The target is a DUF3553 domain-containing protein from Phyllobacterium, possibly a single domain of it: MEQPDLVSKYRASLKQGDAVKILTREPSENIPDSSDWKQAKVVSSSEQALTVIYVDGGQEVIPWNSGRICTSITS

The starting design is a 92-residue minibinder: NNGGGGESDDAIIRRIRNLLMRFLRKFRKYFSKRGMRRILRALRRLVRERTEAALQAIRRALEEALAGQPEAQNSANWLWVVMRRLFRRIRQ

This is the structural model for those sequences.
């Protein structure tokens, strides 16, 4: 019995080099605006987390359950 | 004290409803009438039943309604995580 969630669907669609947006703060009940998101690219992914690289070269490991990951469907 | 200080289940459900309604209003142009009705039906089920199954029905309705709508769907992961975190206060 499987009930894939939205995170699992996004995880399955991502590959190295894909563009993503990362929320710069912890999720809250306030809907994020454009300034809350930081551009990044996928370096790698695991079942637990996504590793991204930002435009400035910084890397971060971001848990899938953080709510901080927003992907481009047009990739 | 911890025993009397918690937010009621009714208040938590209202917060989930209000959050979802604000999301639907912000991205209204991306939803068909059918998609909107399905999401609202799932929300009414959550308000009535307060079950994980009802919460998952909202997720599925959003996913179906936003298929092919990349800007709105990019925000749906955030919305799902916040709603689920709120819901967990009811059960655990």
């Amino acid at each position: 019995m499987e009930q894939p969630d939205l995170v699992s669907k996004y995880r399955a669609s991502l590959k190295q080099g894909d563009a993503v947006k990362i929320l710069t703060r912890e999720p809250s009940e306030n809907i994020p605006d454009s300034s809350d998101w930081k551009q990044a690219k996928v370096v790698s992914s695991s079942e637990q987390a996504l590793t991204v690289i930002y435009v400035d070269g910084g890397q971060e490991v971001i848990p899938w359950n953080s709510g901080r990951i927003c992907t481009s469907i047009t990739s | 004290n911890n025993g009397g200080g918690g937010e009621s289940d009714d208040a938590i459900i209202r917060r989930i409803r209000n959050l979802l309604m604000r999301f639907l209003r912000k991205f209204r142009k991306y939803f068909s009438k059918r998609g909107m009705r399905r999401i609202l039906r799932a929300l009414r089920r959550l308000v009535r039943e307060r079950t994980e199954a009802a919460l998952q029905a909202i997720r599925r309705a959003l996913e179906e309604a936003l298929a092919g709508q990349p800007e709105a769907q990019n925000s749906a992961n955030w919305l799902w995580v916040v709603m689920r975190r709120l819901f967990r206060r009811i059960r655990q």

The site is mostly loops. It takes in the target's N-terminal end (M1 to V7, partly helical), the loop from E26 to D33, nearby strand residues such as W37, and the stretch from W64 to T74. All structures and changes in binding described here are computed, and none has been measured. A script picks the mutations, and each round is built on the running best and compared with it.

Round 1 makes R59Q in binder helix 3. The starting design has no reliable pose, so the arginine has no contacts to describe. Predicted binding is improved, and R59Q is kept. The glutamine rests against target L6, which suggests that a shorter, neutral side chain fits better beside the target's N-terminal helix.

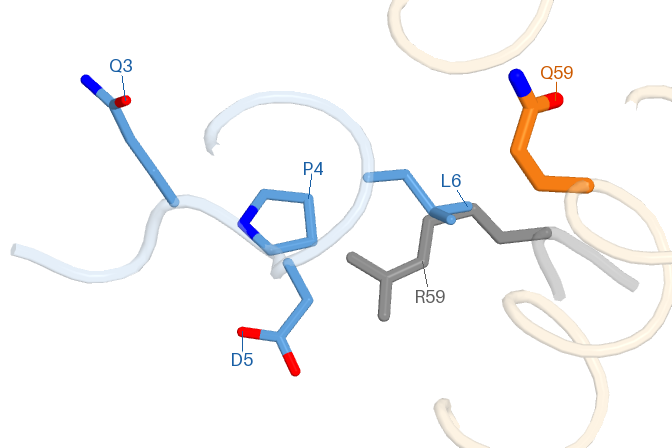
R59Q beside target Q3, P4, D5 and L6, with the old side chain in gray, the new one in orange and target residues in blue. Only one of the repeated predictions is pictured each time, with dashes for its possible hydrogen bonds; only those that persist from model to model count as bonds in the text.

Round 2 tries R22I/R85E. In helix 1, R22 hydrogen-bonds to the backbone of target E29, while R85 in helix 4 only grazes target P27, N65 and S66. The pair reduces predicted binding and is dropped. No dependable pose remains. Isoleucine cannot donate the hydrogen bond, and glutamate brings negative charge toward an acidic loop, so either could be responsible.

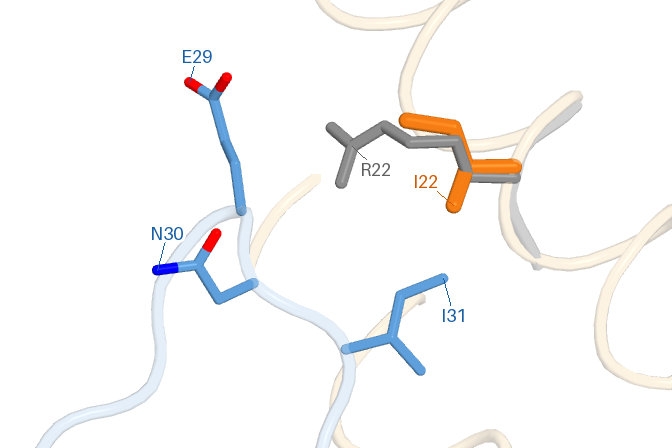
R22I near target E29, N30 and I31, with the variant laid onto the earlier design's pose.

Round 3 combines A67E/N74E. A67, in a binder loop, has no consistent target contact, and N74 in helix 4 lies against target C70. Predicted binding is greatly improved, and both mutations are carried forward. E67 still has no regular partner, but E74 forms a salt bridge with target K21 and packs against target W37 and C70. Binder Q59 now meets target P4, and binder E63 meets target D5 despite their like charges. Binder K26 loses a salt bridge to target D33, and binder W78 leaves target W37. The bridge to K21 is a plausible source of the gain, though the two mutations are not tested separately.

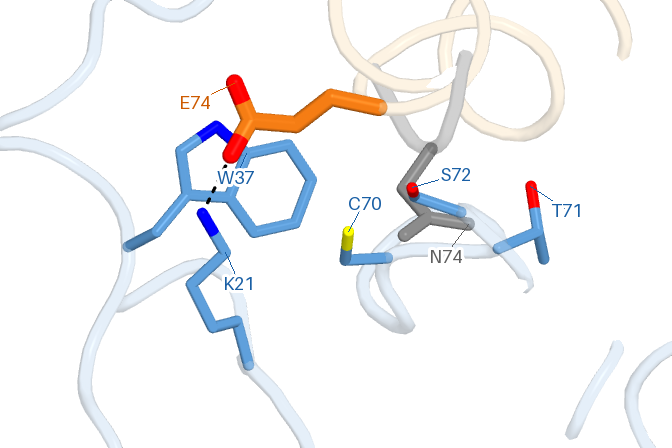
N74E with target K21, W37, C70, T71 and S72.

Round 4 makes Q73L in helix 4, where the glutamine sits against target S72. Predicted binding is sharply reduced. The leucine only brushes target L6 and T71, and binder P70 loses its backbone hydrogen bond to target S72. Binder E74 shifts from target W37 toward S72, and binder E63 leaves target D5. A branched, nonpolar side chain seems to sit poorly along this polar stretch.

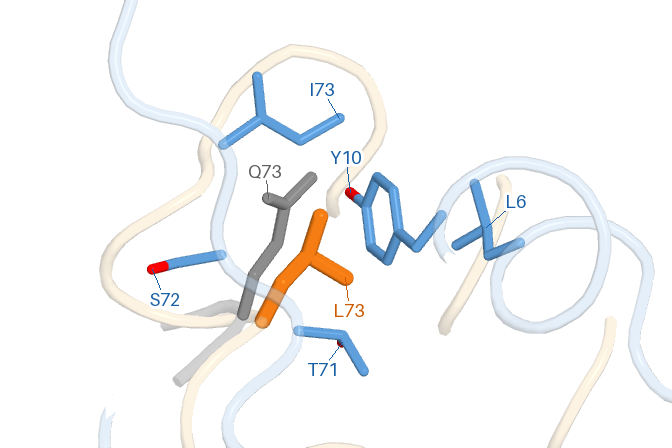
Q73L with target L6, Y10, T71, S72 and I73.

Round 5 tries Q73F, replacing the same glutamine next to target S72. Predicted binding is reduced, though less than with leucine, and Q73 stays. The ring packs against target L6, which may partly make up for the lost amide. Neither hydrophobic replacement matches the polar residue.

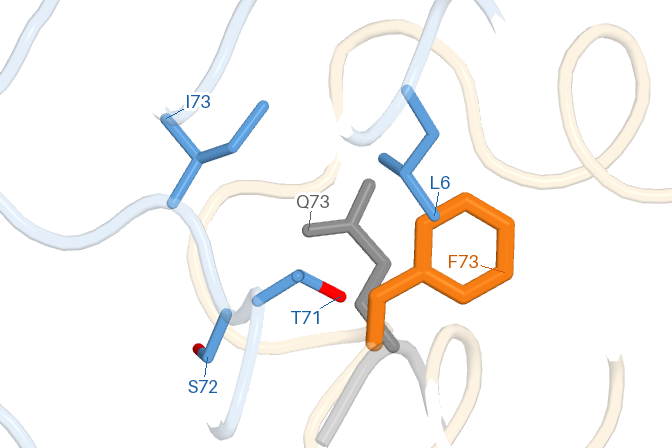
Q73F with target L6, T71, S72 and I73.

In round 6, S75L changes a helix 4 serine that makes only glancing contact with target P32 and W37. The result is a large reduction in predicted binding, so the serine stays. The leucine does pack against both residues, but the pose shifts. Binder F27 settles onto target I31, while binder Q59 and E63 come away from target P4 and D5. Added bulk here appears to buy local packing at the expense of helix 3.

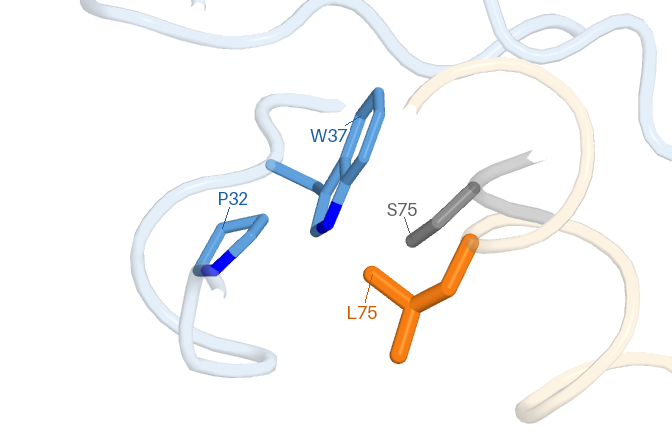
S75L with target P32 and W37.

Round 7 makes R85F. In the running best, this arginine forms a salt bridge with target E26. Predicted binding is greatly reduced, and the mutation is discarded. The variant has no trustworthy pose. An aromatic ring cannot pair with the glutamate, so the positive charge probably matters, in keeping with the earlier variant containing R85E.

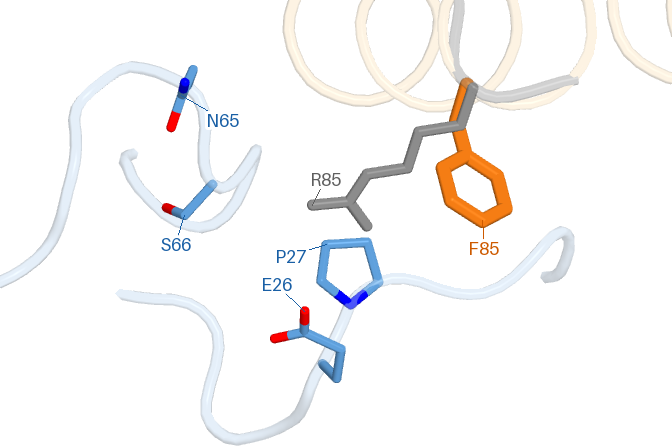
R85F near target E26, P27, N65 and S66, with the variant laid onto the earlier design's pose.

Round 8, Q59R, restores the original arginine where the glutamine packs against target P4. Predicted binding is heavily reduced, and Q59 is retained. As in the starting design, the binder cannot be placed with confidence. Target D5 is close by, but a nearby acid is evidently not enough to favor arginine, whose length may be the problem.

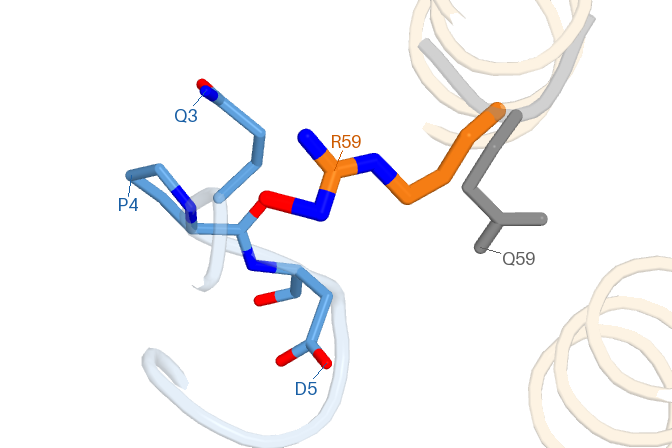
Q59R with target Q3, P4 and D5.

Round 9 pairs F27I/E74D. F27 in helix 1 lightly touches target I31, and E74 bridges to target K21 while packing against W37 and C70. Together they leave predicted binding much reduced, and neither is kept. I27 has no lasting contact, and D74 retains only target C70. Binder V82 gains target P27, but binder Q59 and E63 lose target P4 and D5. Aspartate has the same charge as glutamate but may be too short to reach the lysine; F27I could also contribute.

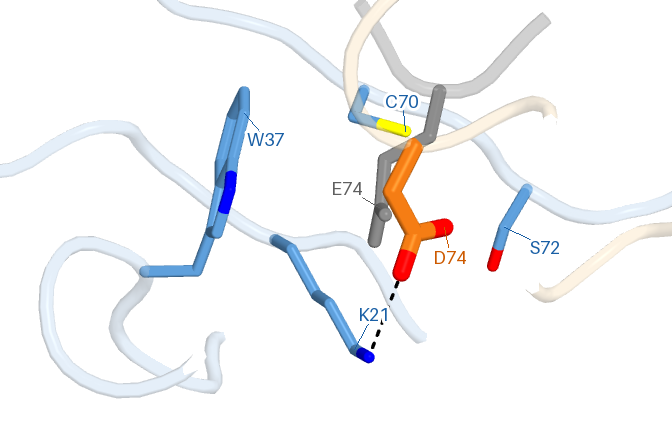
E74D with target K21, W37, C70 and S72.

Round 10 makes R84L in helix 4, where the arginine just reaches target M1. Predicted binding is improved, and this becomes the running best. The leucine has no persistent contact with the target, so the contacts do not explain the gain.

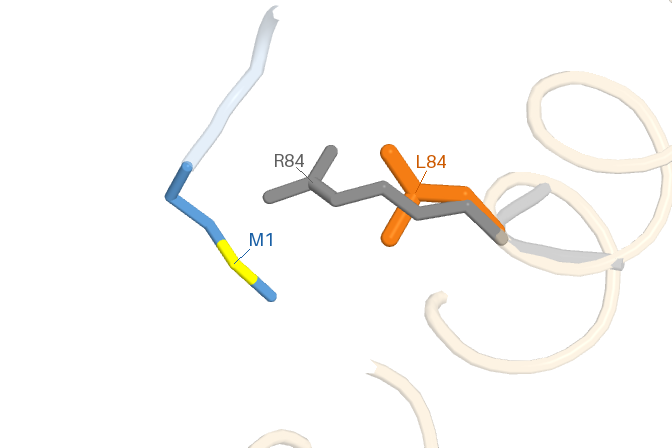
R84L with target M1.

Round 11 tries E74T on the glutamate that now pairs with target K21 and lies against target C70. This reduces predicted binding, and E74 is kept. Threonine packs against target W37 and C70 but has no salt bridge, a likely cost. Nearby, binder Q73 loses a backbone hydrogen bond to target T71, and binder N77 trades its hydrogen bond to the backbone of target W64 for one to I69.

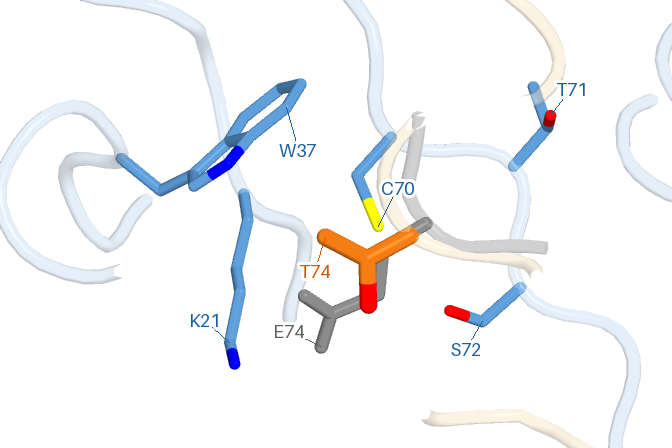
E74T with target K21, W37, C70, T71 and S72.

Round 12 makes N77Q in helix 4. The asparagine packs against target V7 and T71 and hydrogen-bonds to the backbone of target W64. Predicted binding is strongly reduced, so N77 stays. The variant yields no reliable pose. Glutamine offers the same amide on a side chain one methylene longer, which suggests that this spot demands a precise reach.

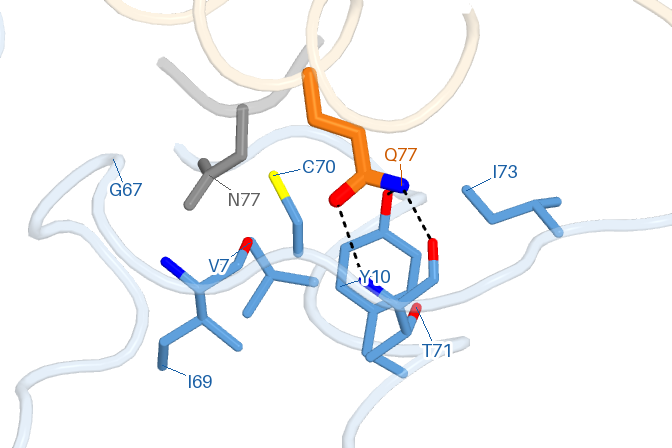
N77Q with target V7, Y10, G67, I69, C70, T71 and I73.

Round 13 tries F27L/N77Q, changing the phenylalanine that grazes target I31 and the asparagine that meets target V7, T71 and W64. Predicted binding is again greatly reduced, and the pair is dropped. The pose is once more uncertain. N77Q does this by itself, so the round shows only that F27L does not compensate.

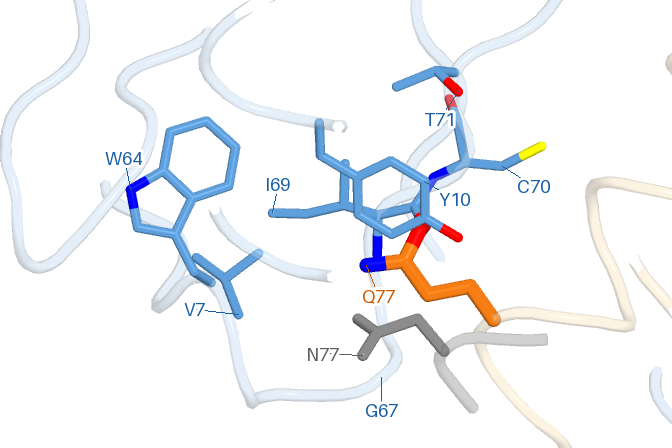
N77Q with target V7, Y10, W64, G67, I69, C70 and T71.

Round 14 makes F27L/W78F. F27 has only its faint contact with target I31, whereas W78 in helix 4 lies across target P27, E29, N30, I31 and P32 and hydrogen-bonds to the backbone of S28. Predicted binding is reduced by a wide margin, and both original residues stay. L27 has no steady partner, and F78 keeps only target P32. Binder Q59, E63 and P70 also lose their contacts with target P4, D5 and S72. Losing the broad indole ring and its NH is the likelier cause, although F27L cannot be excluded.

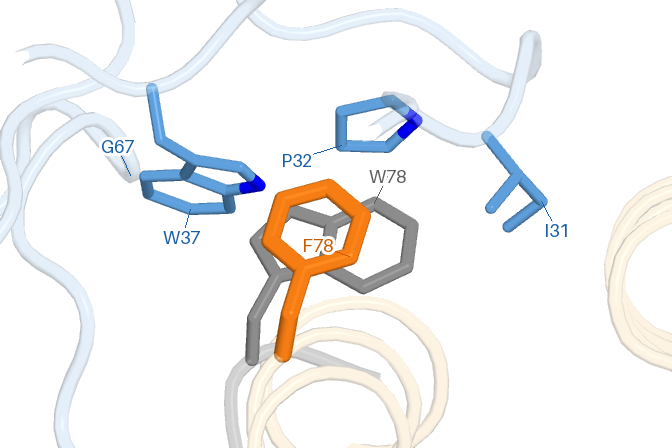
W78F with target I31, P32, W37 and G67, with the old binder laid onto the new pose.

Round 15 makes K26N in helix 1, where the lysine rests against target I31. Predicted binding is steeply reduced, and K26 is retained. No convincing pose emerges. Asparagine lacks both the long aliphatic stem that can cover the isoleucine and the positive charge suited to this acidic loop, and either loss may matter.

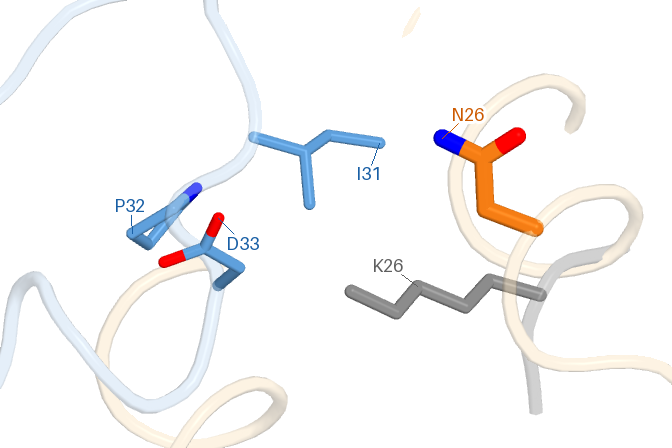
K26N with target I31, P32 and D33.

Round 16 combines L19V/E74G. L19 in helix 1 packs against target E29, and E74 has its salt bridge to target K21 and its contact with C70. Predicted binding is greatly improved, and both mutations are adopted. V19 still meets target E29. G74 gives up the salt bridge, but its backbone hydrogen-bonds to the backbone of target T71 and to S72. Binder E63, Q73 and W78 lose packing against target D5, S72 and E29, respectively. Removing the side chain probably lets helix 4 approach the target's main chain, though L19V may share the credit.

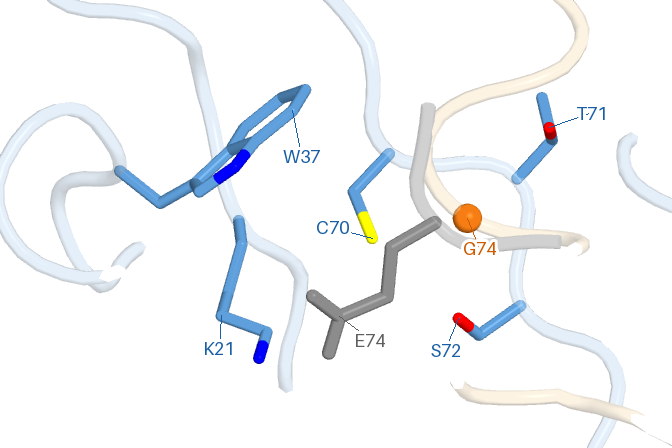
E74G with target K21, W37, C70, T71 and S72.

Round 17 makes G74S at the glycine whose backbone bonds to target T71 and S72. Predicted binding is greatly reduced, so the glycine stays. Serine loses those bonds and only skims target W37, C70, T71 and S72. Binder Q73 also loses a hydrogen bond to the backbone of target I73, while binder E63 and W78 regain target D5 and E29. Even a small side chain appears to prevent the close approach, and serine has no salt bridge to offer in exchange.

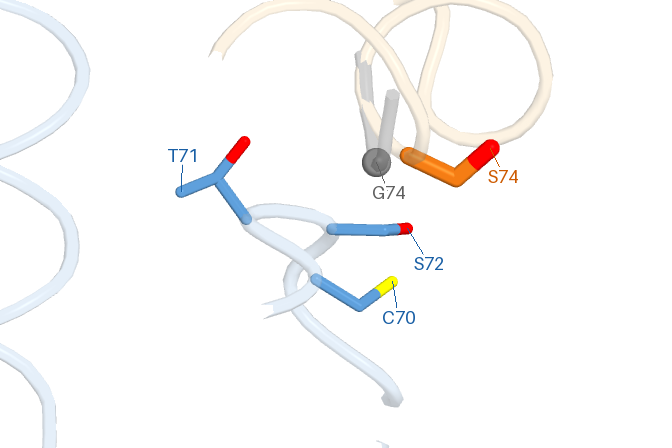
G74S with target C70, T71 and S72.

The best design overall comes from round 16 and differs from the start by L19V/R59Q/A67E/N74G/R84L. Its predicted binding is greatly improved over the start, and its modelled interface is confident. Its sequence is: NNGGGGESDDAIIRRIRNVLMRFLRKFRKYFSKRGMRRILRALRRLVRERTEAALQAIQRALEEALEGQPEAQGSANWLWVVMLRLFRRIRQ

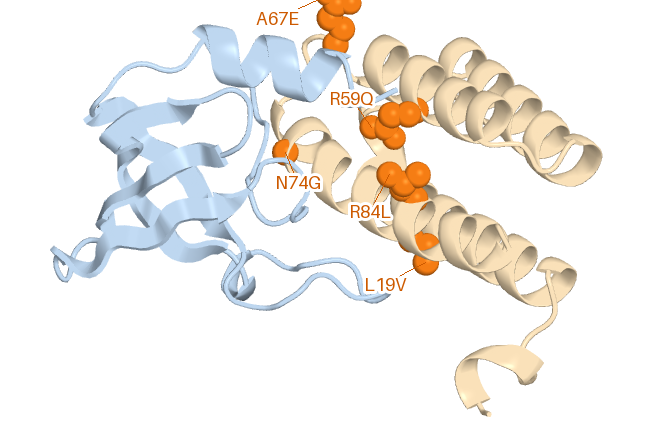
The whole final complex, with the target in pale blue, the binder in pale orange and side chains that differ from the start as orange spheres.

The predictions favor a binder whose helix 4 lies close along the target's W64 to T74 stretch. Binder position 74 does best as glycine, bonding through its backbone to target T71 and S72. Glutamate reaching target K21 is the apparent alternative, while threonine, serine and the variant with aspartate all lose ground. Around it, the binder needs a polar glutamine at 73, a small residue at 75 and the short amide of asparagine at 77. W78 spans the target's P27 to P32 loop, and binder W80, V81, V82 and L86 add packing, though these last positions are untested.

Along the target's acidic loop, the predictions favor long, basic side chains: binder R85 at target E26, R22 and K26 over target I31 and the neighboring backbone, and the untested R15 at target E29. Near target P4, binder position 59 prefers glutamine to arginine. The changes to avoid are hydrophobic replacements at 73 and 85, bulk at 75, extra length at 77, a short neutral residue at 26 and, probably, a smaller ring at 78.